Researcher: Which surface of the bacterial polymerase beta nucleotidyltransferase domain-containing protein does this nanobody cover?

Target: MKKVLLKVIKDVLDTHPDVIFAYLFGSFLESDRFRDVDIGIYIKQDKNPYVISSELKERISRNPEISGKFSADFFDIQILNEAPFYVIGRIMKEGFLVIDKDPDLRKDLVEKVSLKYRECAGILKETI

Starting nanobody: EVQLVESGGGLVQAGGSLRLSCVASGIPYGSLAYAWYRQPPGNERDWVATIFKGIAVDADSVKGRFTVSRDNAKNTLYLQMNSLEPEDTATYYCWDQGEFIWGQGTLVTVSS

Here is the predicted structure of the unmutated complex.
């Protein structure tokens, strides 16, 4: 079931014109008994994130290979474009990169975030 | 300091096969995800495949021809490339997601 779901998610993300890159993260990666699927996506500039999130959830949940097994609210989409850098950094460090349509854009973002994330992670570990 | 070293590139005729390797030095092999990218001469870098704990996804352009795998005993990431085409000519890079680092690349040339 996980492999079929991964294939469906990748295919939907790949064909959506406004998705630039995407990661899977959270319990889906950690357990065979996951309760939801967390998807981090970076979208094209000047696009409505709520519309894109809704479209993605519906296209995934209605795919014939998994239809009736997972509702749209089983998928939790995190839009990365304006997320805090520690959120983006954790997803980029620990997530599963499943599509990348603009490697130069993603490389530039990774470079910016990696320095800030490493500094922030060090500070968080020293809290207490 | 962690460093990624790709190897296994070379000249091969169309229809041939190559296996690329990527070895991490300096820190024990421990990242959950690794990826392969490629940069054709004079073009931008393209994503090829990602592997996360033995589960792989790949770009449509290489679907069915390339296989990414890990050998934990050797701390090595592999890219098996079959049915090579001239369009696969590129410098191939591995990427360590957990460390946010790129390798220096290995050149693959596919002649027609």
């Amino acid at each position: 079931m996980k492999k079929v779901l991964l294939k469906v998610i990748k295919d939907v993300l790949d064909t959506h014109p406004d998705v630039i890159f995407a990661y899977l993260f959270g319990s889906f990666l950690e357990s065979d008994r996951f309760r939801d699927v967390d998807i981090g996506i970076y979208i094209k500039q000047d696009k409505n994130p709520y519309v894109i999130s809704s479209e993605l959830k519906e296209r995934i949940s209605r795919n014939p290979e998994i239809s009736g097994k997972f509702s749209a609210d089983f998928f939790d989409i995190q839009i990365l474009n304006e997320a805090p850098f520690y959120v983006i950094g954790r997803i980029m460090k620990e997530g599963f990169l499943v599509i990348d349509k603009d490697p130069d854009l993603r490389k530039d973002l990774v470079e910016k975030v990696s320095l800030k994330y490493r500094e922030c992670a060090g500070i968080l570990k020293e809290t207490i | 300091e962690v460093q990624l070293v790709e190897s296994g590139g070379g000249l091969v005729q169309a229809g041939g096969s190559l296996r690329l390797s990527c070895v991490a030095s300096g820190i024990p092999y421990g990242s959950l995800a690794y990826a392969w990218y490629r940069q054709p001469p004079g073009n931008e870098r393209d994503w090829v495949a990602t592997i996360f704990k033995g589960i792989a996804v790949d770009a449509d352009s290489v679907k069915g021809r390339f296989t990414v795998s890990r050998d934990n005993a050797k701390n090595t990431l592999y890219l098996q490339m079959n049915s090579l085409e001239p369009e696969d000519t590129a410098t191939y890079y591995c990427w360590d997601q957990g460390e946010f680092i790129w390798g220096q690349g290995t050149l693959v040339t596919v002649s027609s």

Modeller: It covers the target's F96–D100 strand, the preceding G95 and flanking helices bearing K10, K93 and R106. Numbering is sequential along each chain, not an antibody scheme. All structures and outcomes here are computed predictions, judged at the interface, rather than measurements.

Researcher: What do I51P and D58N do in the nanobody's CDR2?

Modeller: They are expected to hurt greatly. I51 only grazes target F96, and D58's backbone hydrogen-bonds to target K10. The candidate has no reliable placement, perhaps because proline distorts the backbone of CDR2.

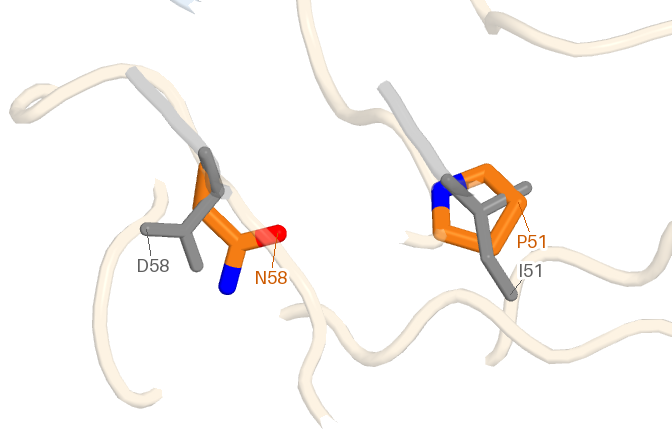
I51P and D58N on the parent's pose, with old side chains gray, new ones orange and target residues, where close enough to draw, blue. The close-ups each come from a single predicted structure, whose polar contacts are dashed; only those that persist from model to model count as bonds in the text.

Researcher: And I55L with D58Y?

Modeller: The modelled interface improves, making this the parent, the design that further edits build on. Leucine packs against target F96 as isoleucine does, and Y58 keeps the backbone bond to target K10. These unchanged contacts leave the gain unexplained.

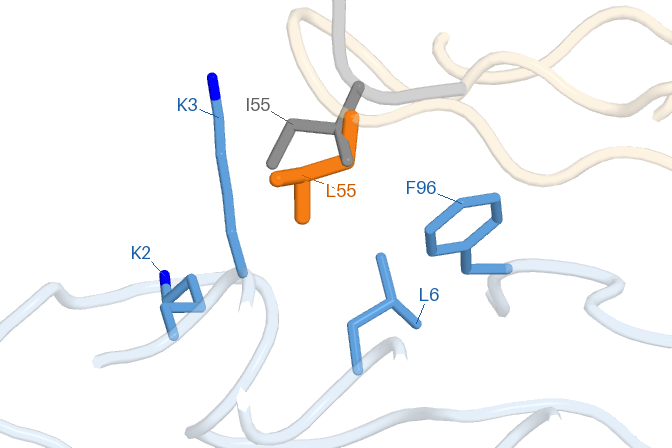
I55L beside target K2, K3, L6 and F96.

Researcher: What about F52R and G54D, also in CDR2?

Modeller: This candidate is superior by the score and becomes the parent. R52 keeps phenylalanine's packing against target L29 and F96, adding hydrogen bonds to the E94 and G95 backbone and a salt bridge with E30. Binder K53 also pairs with E30, while D54 makes no lasting contact. Arginine plausibly suits the site because its long stem packs while its tip donates hydrogen bonds.

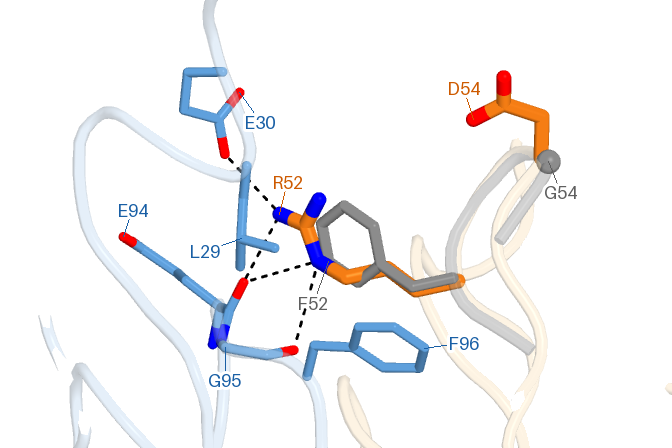
F52R and G54D with target L29, E30 and E94–F96.

Researcher: How do A33T and Y34L in CDR1 fare with F100D in CDR3?

Modeller: They are expected to help, and all carry forward. Where alanine only brushes target G95, T33 hydrogen-bonds to its backbone and packs against F96. Position 34 stays out of contact. Binder D100 gives up phenylalanine's packing on target M92, K93, V110 and S114, while binder W95 gains target L97. The new strand contacts may outweigh that loss, though no edit is isolated. R52's salt bridge no longer appears in this parent.

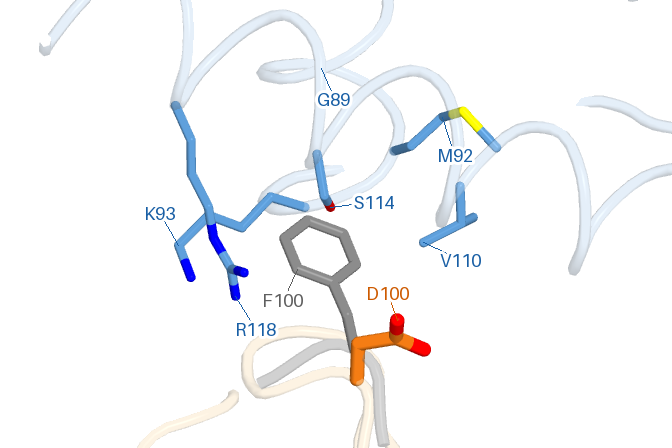
F100D among target M92, K93, V110 and S114.

Researcher: Suppose CDR2 takes R52Q and V57A.

Modeller: The modelled interface deteriorates. Glutamine preserves arginine's contacts, but alanine loses valine's reach to target L6 and F96, and binder D60 loses its salt bridge with target K10. An underfilled hydrophobic patch is a likely cause.

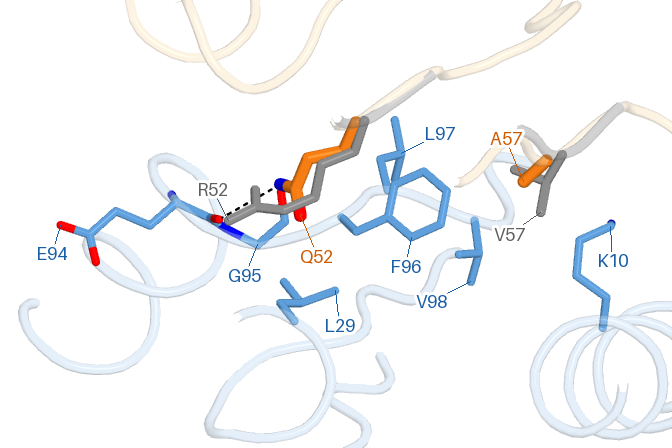
R52Q and V57A with target K10, L29 and E94–V98.

Researcher: And R52Y with K53R?

Modeller: The score is essentially level, so the parent stays. Tyrosine packs against target L29 and F96 without arginine's backbone bonds, and position 53 still only skims L29. Binder Q97 regains packing on target M92, while T33 loses F96. Those bonds from R52 therefore seem replaceable.

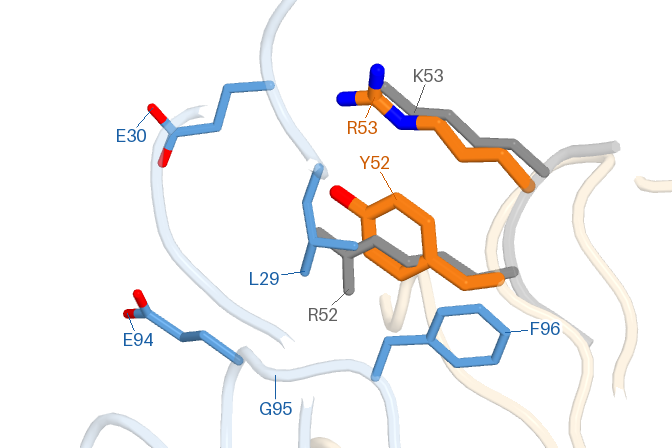
R52Y and K53R near target L29, E30 and F96.

Researcher: What follows from R52V and D54Y?

Modeller: The candidate is far inferior by the score. Valine retains only target L29, probably being too short to span the site, and Y54 finds no stable partner. The nanobody shifts, and its framework Y37 lets go of target D100.

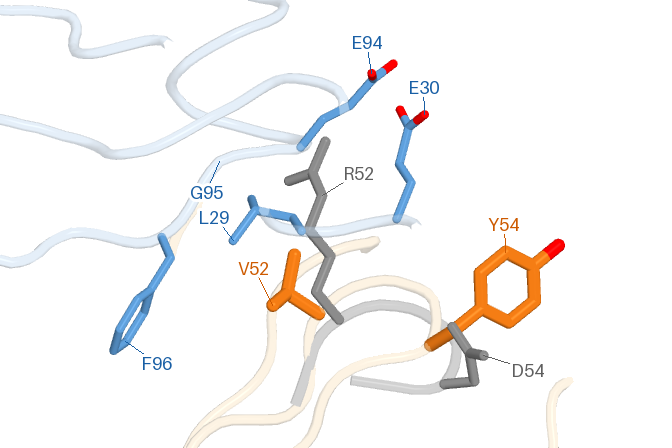
R52V and D54Y near target L29 and E94–F96, with the parent laid onto the candidate's pose.

Researcher: In CDR3, what about Q97I and G98N?

Modeller: These are expected to hurt badly. Q97 packs against target Y23 and hydrogen-bonds to the backbone of M92, K93 and G95, which isoleucine's hydrocarbon side chain cannot do. N98 still bonds to target K93, so the lost glutamine is the likelier cause. Binder T33 and R52 also release target G95.

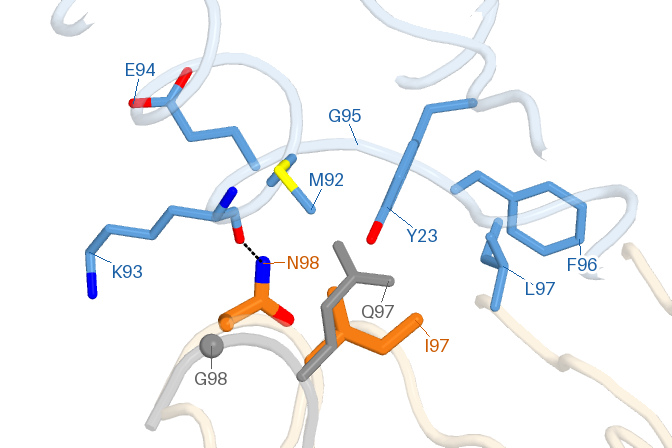
Q97I and G98N beside target Y23 and M92–G95.

Researcher: How do D54I, L55I and G98A compare?

Modeller: The modelled interface deteriorates sharply. In this parent, L55 nestles against target K2, K3, L6 and F96, whereas isoleucine, branching nearer the backbone, hardly reaches L6 and F96. A98 loses glycine's backbone bond to target K93, and I54 makes no consistent contact. Both losses could matter.

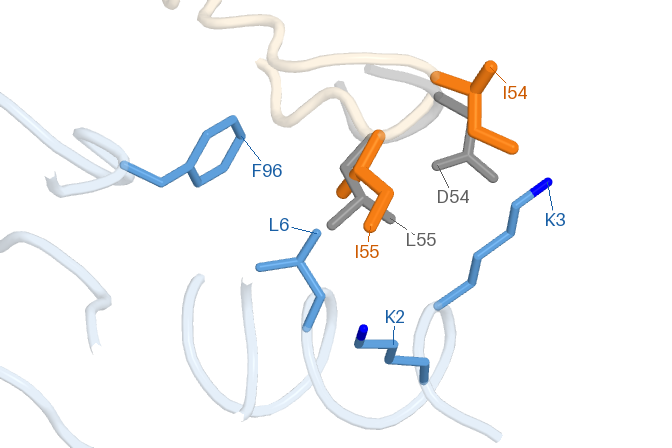
L55I and D54I near target K2, K3, L6 and F96.

Researcher: What if CDR2 carries I51Y and V57Y?

Modeller: By the score, that is far inferior. No dependable pose emerges, so new contacts are unknown. V57 sits among target L6, K10, F96 and V98, where tyrosine may be too bulky, though the edit at 51 could also disturb CDR2.

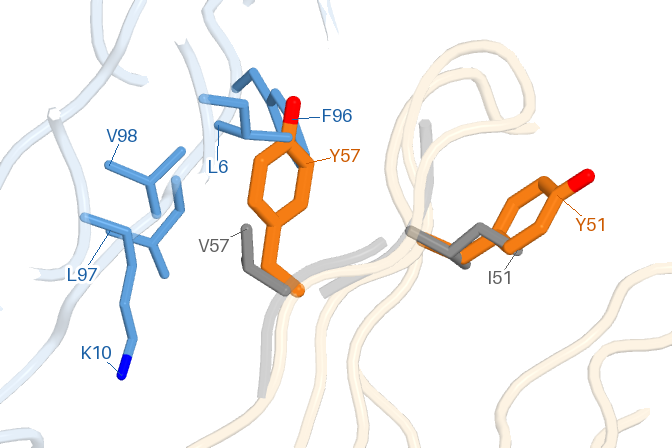
V57Y and I51Y on the parent's pose, with target L6, K10, F96 and V98.

Researcher: And R52N with V57T?

Modeller: The pair is expected to hurt substantially. The shorter N52 keeps target F96 but loses L29 and the backbone bonds. Threonine holds target F96 and V98 but not L6 or K10. It resembles valine in shape, so its hydroxyl may suit this greasy patch poorly.

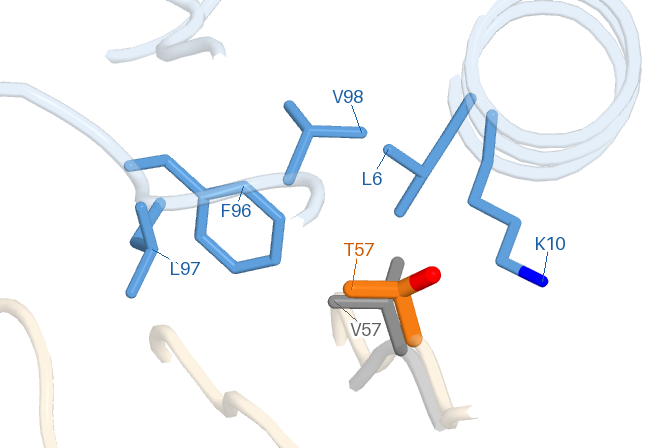
V57T among target L6, K10, F96 and V98.

Researcher: What about V57Y paired with Q97S?

Modeller: The modelled interface deteriorates severely, with no trustworthy pose. Tyrosine may crowd valine's site, and serine is probably too short for glutamine's bonds to the target backbone. Their effects cannot be separated.

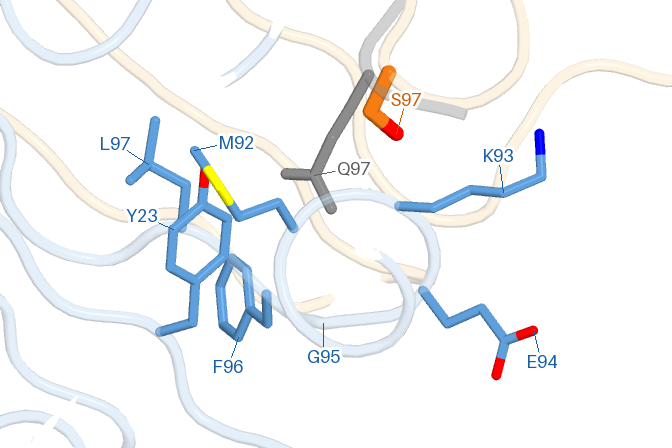
Q97S on the parent's pose, near target Y23 and M92–G95.

Researcher: How about T33S, L55Q and G98Y, one in each CDR?

Modeller: This candidate is heavily inferior by the score, and its placement is uncertain. Serine lacks threonine's methyl for packing against target F96, glutamine makes leucine's site polar, and tyrosine adds bulk beside target K93. Any of these might contribute.

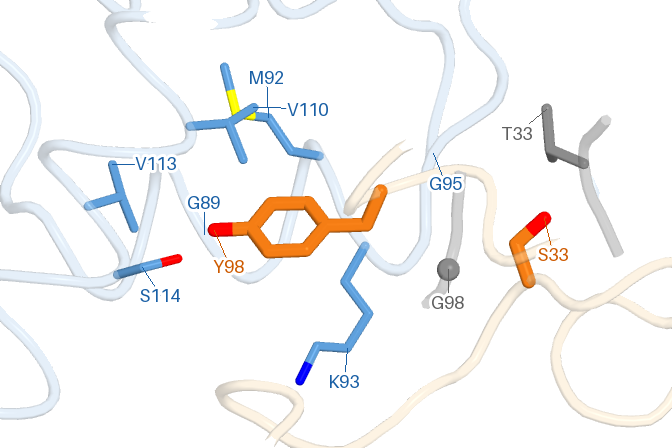
G98Y and T33S near target M92, K93, G95 and V110.

Researcher: What do T50G and A56P do in CDR2?

Modeller: They are expected to hurt greatly. T50 packs against target F96 and L97 and hydrogen-bonds to L97's backbone, all of which glycine forfeits. P56 loses alanine's faint touch on target L6 and F96 and may strain CDR2. The pose moves.

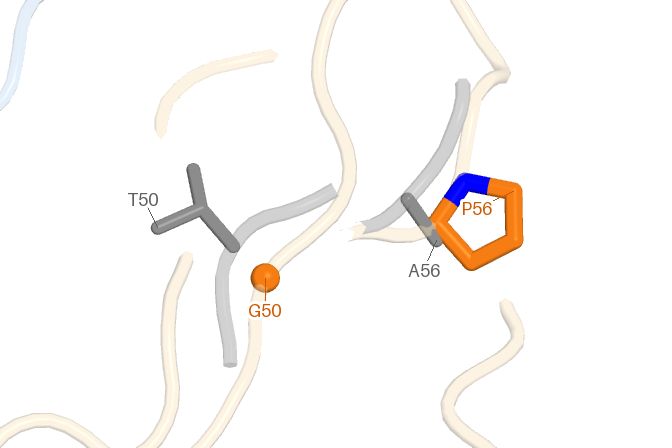
T50G and A56P, with the parent laid onto the candidate's pose.

Researcher: And R52L with D54N?

Modeller: The modelled interface deteriorates markedly. Leucine keeps target L29 and F96 without the backbone bonds, while N54 just brushes target E30. The nanobody repositions, parting its Y37 from target D100. Since tyrosine is tolerated without those bonds, their loss alone does not explain this.

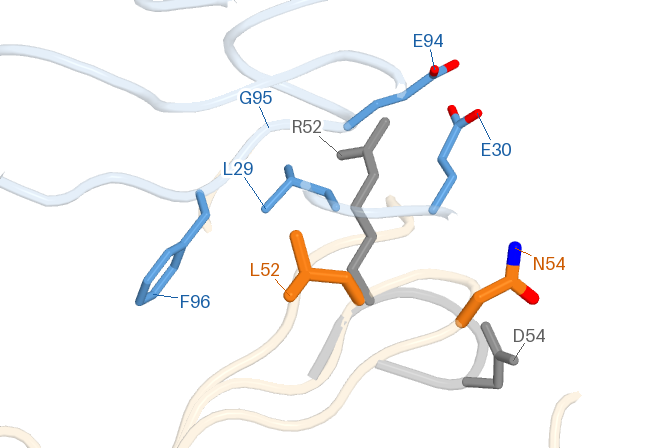
R52L and D54N near target L29, E30 and F96, with the parent laid onto the candidate's pose.

Researcher: What happens with T50R, R52Y and, in CDR3, W95F?

Modeller: The result is far inferior by the score. R50 touches target L97 but loses its backbone bond and F96. The smaller F95 loses tryptophan's packing against target L97 and R106, and binder Y37 releases target D100. Y52 packs as it does in the level candidate, which points toward the other edits.

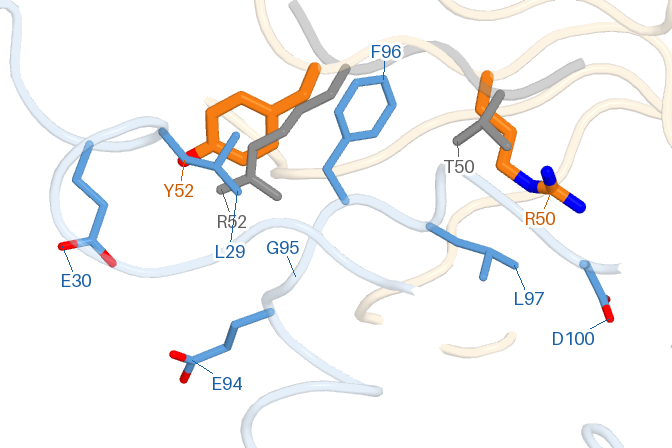
R52Y and T50R with target L29, F96, L97 and D100.

Researcher: And W95Y with D100V in CDR3?

Modeller: They are expected to hurt. Y95 hydrogen-bonds to target R106 but loses L97, and binder R52 loses its bond to target G95. V100 packs against target V110, which aspartate only grazes. These gains apparently cannot replace tryptophan's broader ring.

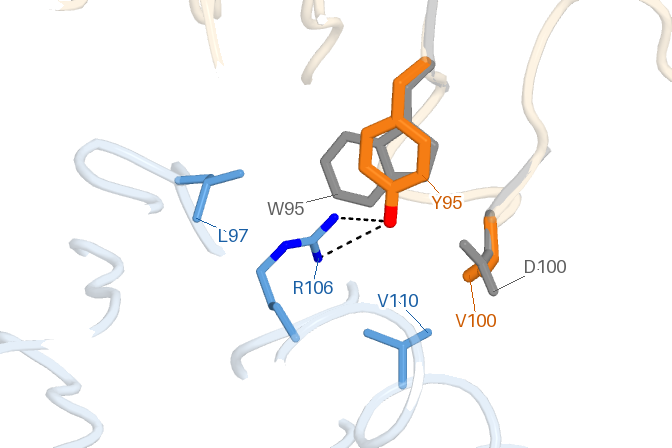
W95Y and D100V with target L97, R106 and V110.

Researcher: What about I51F and V57N?

Modeller: The modelled interface deteriorates drastically, leaving no credible pose. Asparagine puts a polar group in valine's hydrophobic site, and phenylalanine may overcrowd position 51, which scarcely meets the target.

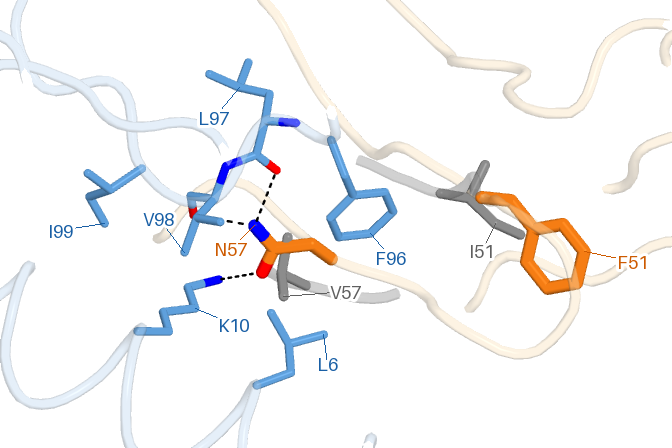
V57N and I51F near target L6, K10 and F96–I99.

Researcher: Which design is best overall?

Modeller: The parent carrying A33T, Y34L, F52R, G54D, I55L, D58Y and F100D. It is far superior to the start by the score, with a confidently predicted interface.

Final nanobody: EVQLVESGGGLVQAGGSLRLSCVASGIPYGSLTLAWYRQPPGNERDWVATIRKDLAVYADSVKGRFTVSRDNAKNTLYLQMNSLEPEDTATYYCWDQGEDIWGQGTLVTVSS

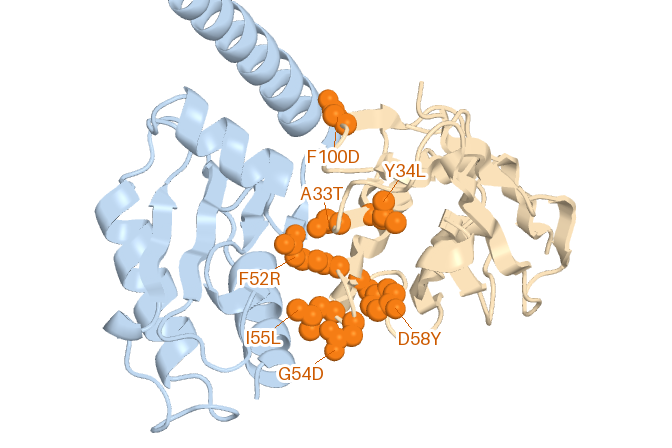
The final complex, with the target pale blue, the nanobody pale orange and changed side chains as orange spheres.

Researcher: What does this target want from a binder?

Modeller: The predictions favor hydrogen bonds to its exposed backbone from M92 to L97, supplied by binder T33, T50, R52, Q97 and the backbone of G98. They favor close hydrophobic packing around that: leucine at 55 and valine at 57 against target L6 and F96, and tryptophan at 95 across target L97 and R106. Position 52 suits a large side chain, arginine or tyrosine, covering target L29 and F96. Framework Y37 and W47 hold the strand near target D100, and D60 pairs with target K10.

They disfavor smaller, polar or bulky replacements for V57, short side chains at 52, proline at 51 or 56, and replacing T50, I51, Q97 or G98. Because every candidate combines edits, these preferences for individual positions remain inferences.